Side-chain replacements in a minibinder against a Bifidobacterium DUF5648 protein

The target is a DUF5648 domain-containing protein from Bifidobacterium.

Target sequence: MSLTDANGDCQGWTPVTVTAADTAVMFRLYNRFTGEHFYTSSLVERDSLVKVGWRSEGTGWVAPVSGAPVYRLYNPYAPGGDHHYTMSVRERDALVKAGWRAEGVGWYSGGSVRVLREYNPYARTGTHNYTTDPKEDTALVKAGWRAEGTGWYAVKAK

Starting minibinder: DDDDDDDDDDDERRRLMKIAYKVQKEVYKVRRKTGGDDDDAIAALLMKLIRKYKNNKDIVQFIMQIAYNYNKKSNDSFMAELQAFADSLQ

The two are predicted to dock like this:
């Protein structure tokens, strides 16, 4: 005794597998009071920050929704506050021990596009910028920032 | 040159950073006294600072940004209450 497929429709159907990359757009924001650049894929967070006066600077990069995590930390003791982003579990744990608040996984690293990191040695807060644009990296170096190479990877520059 | 174009923003940022250092000192005093995060004590501090600087919109906005980063909850009543307090001083 054989069972007929309940909807008969599926019996002859061969699904076409559509490969889709699940990605998240990373937004960059700028705080004119502190000079800090902030990164999030959350529209709610972006809109909340704009509401309290951060400037939206559009898309920074496109990240995968899974992969090697990039952790976000917040230092409430820095003047005006400050964030740090790292793939290093050791650095995350050291910062937590030093009094920073772990804010979980901010996004993931993955893909072939380099996200470049720059350090501003003249700032006390907002000391890092991240960009996929080599022209921005070069311009920041000309302005006195230190290029620090690749921080993580992205699927697409924007 | 680019330096001339940026002077007003740099001066404003430096002034606001001096205020940020004062706020940091007060936050540190609260945490030392309470032994950790104490939302009621931090809220009281921020309201005191908003009252002190109520006539300077940039400083009040800066204090609101500190409050948001400390709290990190977009629809928290904490932020709404702090904003309502700031508005009541107009």
């Amino acid at each position: 005794m054989s069972l007929t497929d309940a909807n008969g429709d599926c019996q002859g159907w061969t699904p076409v597998t559509v490969t889709a990359a699940d990605t998240a757009v990373m937004f960059r924001l700028y705080n004119r009071f502190t000079g800090e650049h902030f990164y999030t894929s959350s529209l709610v967070e972006r809109d909340s920050l704009v509401k309290v006066g951060w400037r939206s600077e559009g898309t920074g990069w496109v990240a995968p929704v899974s992969g090697a995590p990039v952790y976000r930390l917040y230092n409430p003791y820095a003047p005006g506050g400050d964030h740090h982003y790292t793939m290093s579990v050791r650095e995350r744990d050291a910062l937590v021990k030093a009094g920073w608040r772990a804010e979980g996984v901010g996004w993931y690293s993955g893909g072939s596009v380099r996200v470049l990191r720059e350090y501003n040695p003249y700032a006390r807060t907002g000391t890092h910028n991240y960009t996929t644009d080599p022209k921005e990296d070069t311009a920041l170096v000309k302005a006195g920032w230190r290029a620090e190479g690749t921080g993580w990877y992205a699927v697409k520059a924007k | 040159d680019d330096d001339d174009d940026d002077d007003d923003d740099d001066d404003e940022r430096r002034r606001l950073m001096k205020i940020a250092y004062k706020v940091q000192k007060e936050v540190y005093k609260v945490r030392r006294k309470t032994g950790g995060d104490d939302d009621d004590a931090i809220a009281a501090l921020l309201m005191k600072l908003i009252r002190k600087y109520k006539n300077n919109k940039d400083i009040v906005q800066f204090i609101m940004q500190i409050a948001y980063n400390y709290n990190k909850k977009s629809n928290d009543s904490f932020m709404a209450e702090l904003q309502a307090f700031a508005d009541s001083l107009q």

Every structure and binding outcome described here was computed, and none was measured.

The first mutant combined Y21W, F62H, Q65V and S74N. On the binder, Y21 had touched target P79 and R124, F62 had rested against target F33 and T34, and Q65 had hydrogen-bonded to target N31 and the V52 backbone. Binder S74 had no steady partner. The modelled interaction got much weaker, with no reliable binding arrangement. No single replacement could be blamed, and the starting sequence remained the working design.

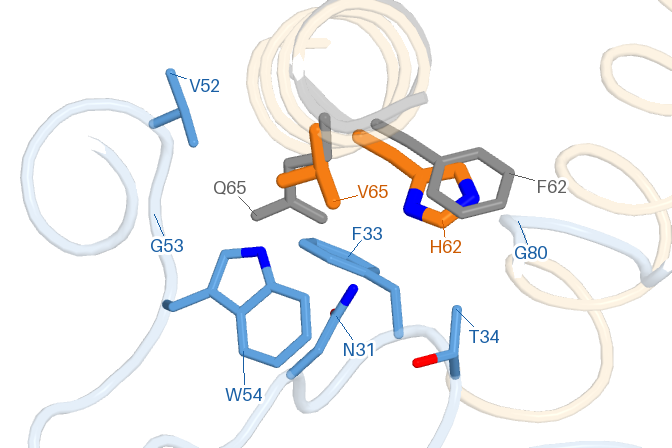
Q65V and F62H near target N31, F33, T34, V52 and W54, with old side chains gray, new ones orange and target residues blue. In every panel, a dashed line is a polar contact in that particular model; some don't hold up in repeat predictions, and the text doesn't count them.

D58V replaced a third-helix aspartate that formed a salt bridge with target R32 and touched target F33. This was predicted to destabilize the complex, and the binder's placement became uncertain. Valine cannot pair with arginine and fits helices poorly, either of which may have mattered.

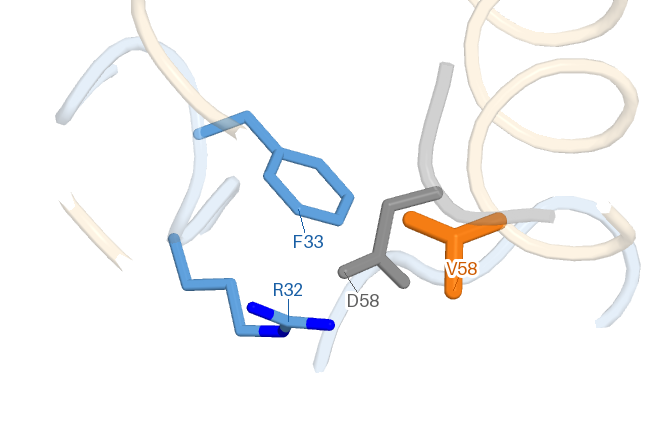
D58V beside target R32 and F33.

F62H was then tried alone, changing the third-helix ring that lay against target F33 and T34. The prediction was deleterious, again without a dependable binding mode. Histidine is flat but smaller and more polar, so it probably made a poorer partner for the target's phenylalanine.

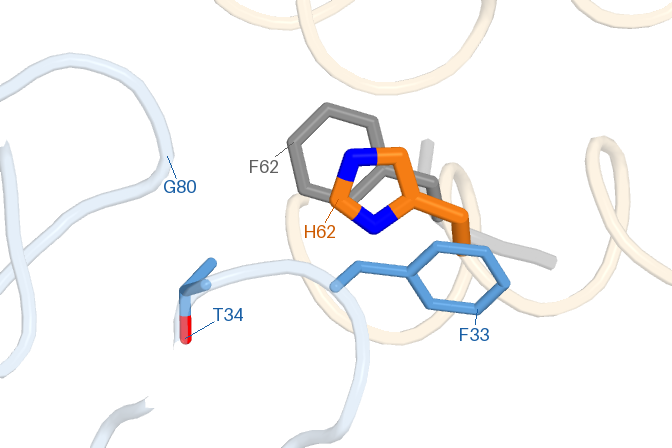
F62H with target F33, T34 and G80.

F62E put a carboxylate in that same spot beside target F33 and T34. The modelled interaction got weaker, and no trustworthy arrangement emerged. Burying a charge against a nonpolar surface is costly, so both replacements suggested a need for a hydrophobic side chain here.

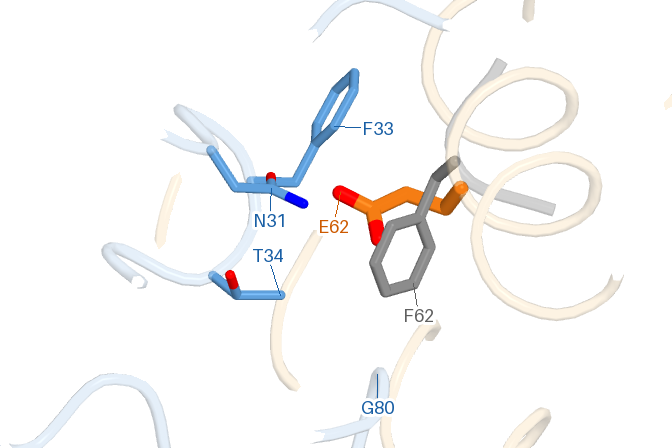
F62E laid onto the earlier design's pose, near target N31, F33, T34 and G80.

D58G removed the side chain that paired with target R32. It was predicted to be deleterious and left the binder's position unresolved. Glycine can loosen a helix, but the lost salt bridge, shared with D58V, offered the simplest explanation for both.

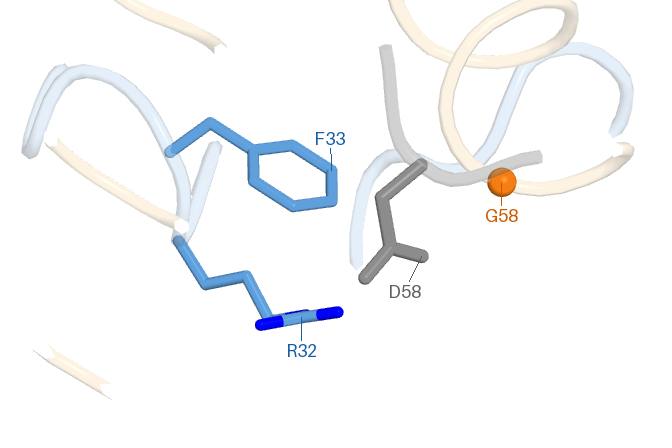
D58G next to target R32 and F33.

The next mutant carried M17L, A20F, R31E and S74N. In the binder's first helix, M17 had only grazed the target, A20 had touched target P79, and R31 had lain along target P76 and Y77, hydrogen-bonding to the tyrosine. Together the replacements were predicted to destabilize the complex, with no convincing placement. Crowding at position 20 or charge reversal at 31 could have contributed, but neither was isolated.

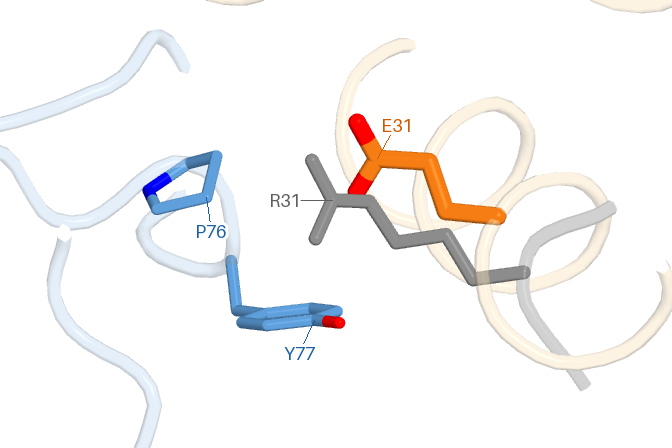
R31E laid onto the earlier design's pose, with target P76 and Y77.

N69M changed a third-helix asparagine that touched target Y74 and hydrogen-bonded through its backbone to target R101. The modelled interaction got stronger, and this became the working design. The methionine reached target F38, L49, W54 and H83, while binder A20 gained contact with target F33. A long, flexible, nonpolar side chain probably suited this largely aromatic patch better than a short amide.

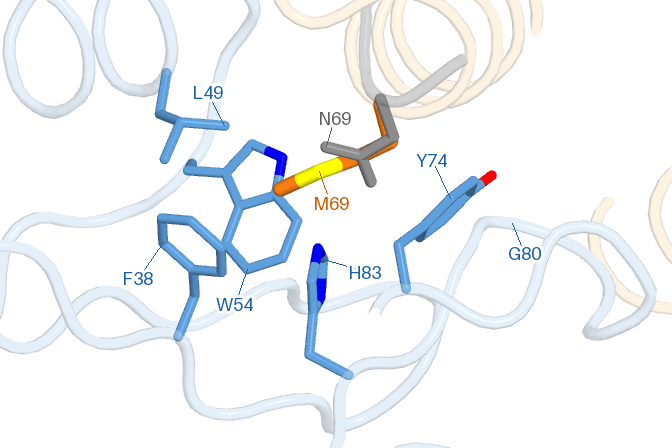
N69M among target F38, L49, W54, Y74 and H83.

Q24E altered a first-helix glutamine that now touched target P79 and hydrogen-bonded to its backbone. The replacement was predicted to be neutral and was not kept. Glutamate still touched that proline but bonded to the target G80 backbone instead. Binder V27, F62 and I66 gained contacts on this loop while M69 lost target L49, so the shifts may have balanced out.

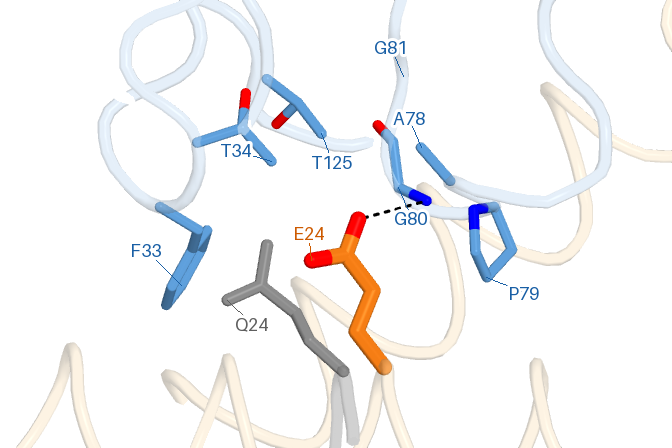
Q24E near target A78, P79, G80 and G81.

F62Q and M69Q together put amides where the binder had met target F33 and T34 and the patch around target W54. The modelled interaction got much weaker, and the binder could not be placed reliably. Losing nonpolar surface at both sites was the likely cause, though their shares could not be separated.

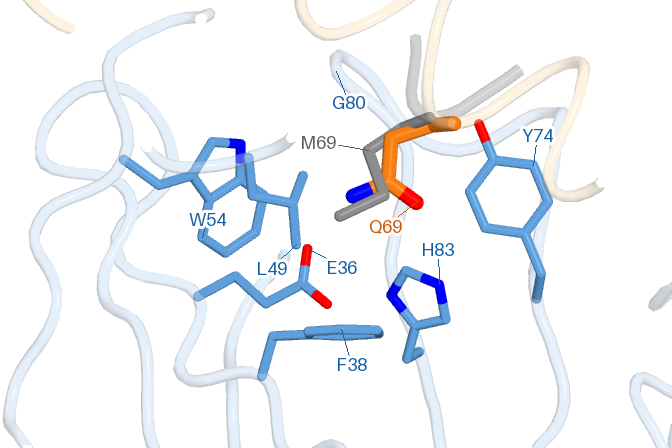
M69Q with target F38, L49, W54, Y74 and H83.

S74N, on its own this time, changed a binder loop serine that only skimmed target V44 and S48. The modelled interaction was essentially unchanged, so serine stayed. Asparagine found no steady partner, as might be expected at the edge of an interface, and binder K72 came near the like-charged target R72.

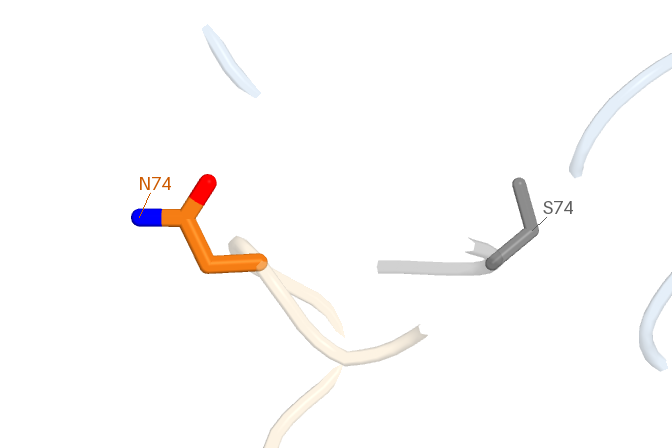
S74N with the old binder laid onto the new pose, and no target residue close enough to draw.

A20V enlarged a first-helix alanine that sat against target F33. This was predicted to stabilize the complex and was carried forward. Valine kept the contact, and its extra methyl groups may have filled the space beside the ring more snugly. Binder D58 gained contact with target F33 as M17 lost it, and M69 reached target Y74.

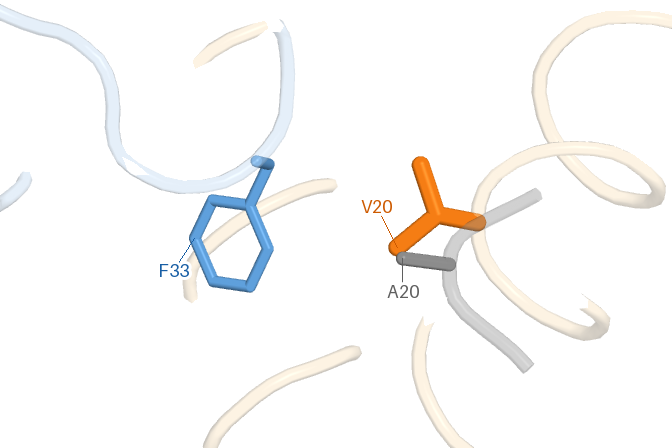
A20V beside target F33.

G36P replaced a glycine in the loop after the binder's first helix, which had only brushed target Y77. The prediction was beneficial, and proline joined the working design. It nestled against target P76 and Y77, with a backbone hydrogen bond to target R101. Proline often stacks well on tyrosine and may also have stiffened the loop. Elsewhere, binder Y28 and Y70 gained contacts, while M69 lost target F38 and L49.

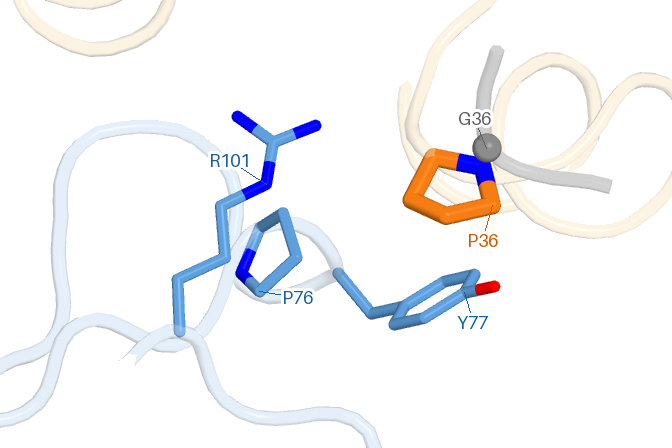
G36P with target P76, Y77 and R101.

R31L and Q65M came together. Binder R31 had touched target Y77 while sitting near the like-charged target R101, and Q65 had made its hydrogen bonds to target N31 and V52 amid otherwise nonpolar neighbors. The modelled interaction got stronger, and both were kept. Leucine touched target Y77 and P79, while methionine lay across target F33, V52, G53 and W54. Relief of charge repulsion and better nonpolar contact were both plausible, but neither replacement could be credited alone.

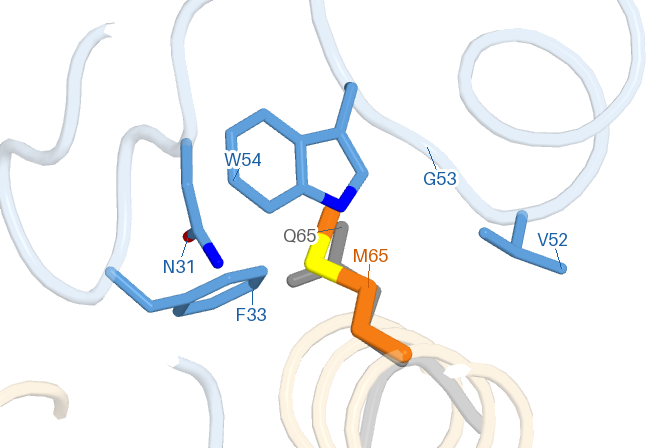
Q65M among target N31, F33, V52, G53 and W54.

F62D swapped the ring touching target F33, T34 and G80 for a short acid. It was predicted to destabilize the complex severely and was dropped. Of those partners, aspartate kept only F33, and binder Q24 lost its hydrogen bond to target P79. Gains elsewhere did not compensate. As with histidine and glutamate, a polar group apparently could not stand in for the phenyl ring.

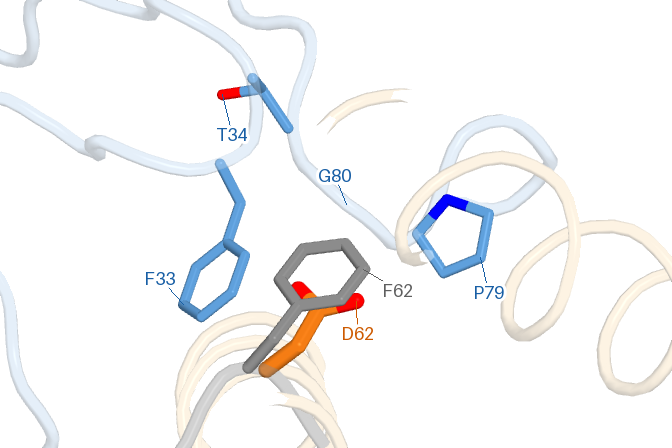
F62D near target F33, T34, P79 and G80.

R32K changed the binder's own R32, a first-helix residue with no steady target contact. The predicted effect was neutral, and arginine was retained. Lysine found no partner either, so this conservative swap probably left the interface undisturbed.

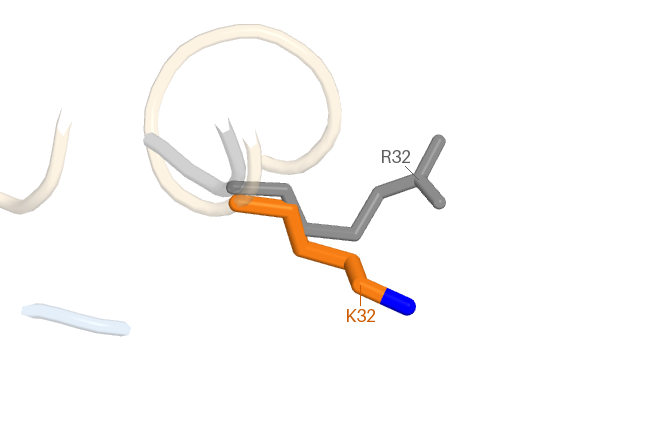
Binder R32K, with no target residue close enough to draw.

M64V was paired with K72R. Binder M64 had been at the fringe of target V52, while the loop residue K72 had a salt bridge to target E103 and a hydrogen bond to target H83, close to target R72. The modelled interaction held about level, and neither was adopted. Valine met target V52, and arginine kept the lysine's interactions while adding target Y74. These added contacts did not explain the flat result.

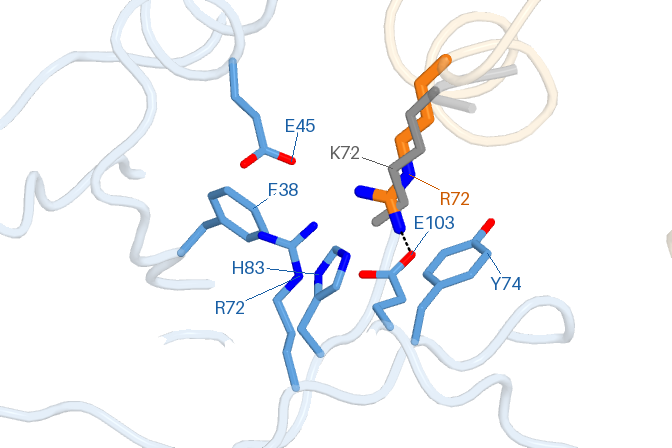
K72R with target R72, Y74, H83 and E103.

Another mutant combined D39V, Q61T, Y70V and M79L. On the binder, D39 had no steady partner, Q61 had hydrogen-bonded to target R32 and touched target F33 and G53, Y70 had bonded to the target P76 backbone, and M79 had grazed target V52. The set was predicted to be beneficial and became the working design. Binder V39 still had no steady partner, T61 kept only target F33, V70 hardly reached the target, and L79 settled against target V52. Binder M69 gained target G81 and a backbone hydrogen bond to target Y74, while F62 lost target G80. Closer seating may have outweighed the lost hydrogen bonds, but no replacement was isolated.

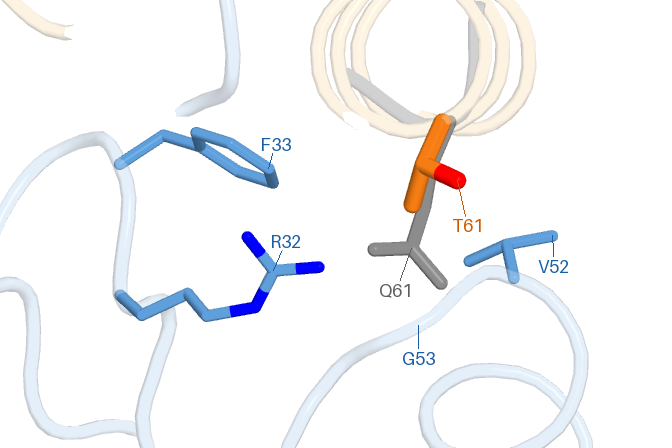
Q61T near target R32, F33, V52 and G53.

That mutant was the best overall, with a confidently modelled interface and a predicted interaction much stronger than the starting design's. It carried A20V, R31L, G36P, D39V, Q61T, Q65M, N69M, Y70V and M79L.

Final minibinder: DDDDDDDDDDDERRRLMKIVYKVQKEVYKVLRKTGPDDVDAIAALLMKLIRKYKNNKDIVTFIMMIAYMVNKKSNDSFLAELQAFADSLQ

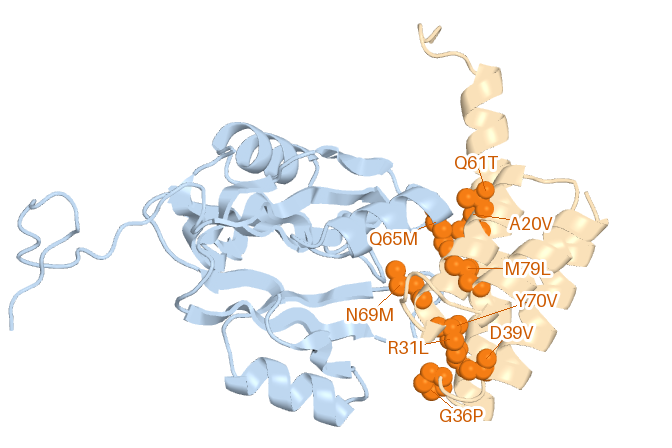
The whole final complex, with the target pale blue, the binder pale orange and side chains that differ from the start as orange spheres.

Taken together, the predictions favored a mostly nonpolar binding face. Target F33 was its hub, surrounded by binder L16, V20, D58, T61, F62 and M65, with phenylalanine preferred at 62 and valine over alanine at 20. The patch around target W54, Y74 and H83 favored methionine at binder position 69, and the target's P76 to P79 loop favored proline at 36. Binder L31, M65 and L79 fitted the same nonpolar pattern, although they were only tested alongside other replacements.

Around that core, the modelled complex paired binder D58 with target R32, D37 with target R101, and K72 with target E103. Of these, only the acid at 58 had support from single replacements. Conservative swaps at binder positions 24, 32 and 74 made little predicted difference. The predictions argued against removing the acid at 58, returning to a polar amide at 69 and, most consistently, putting a polar or charged side chain at 62.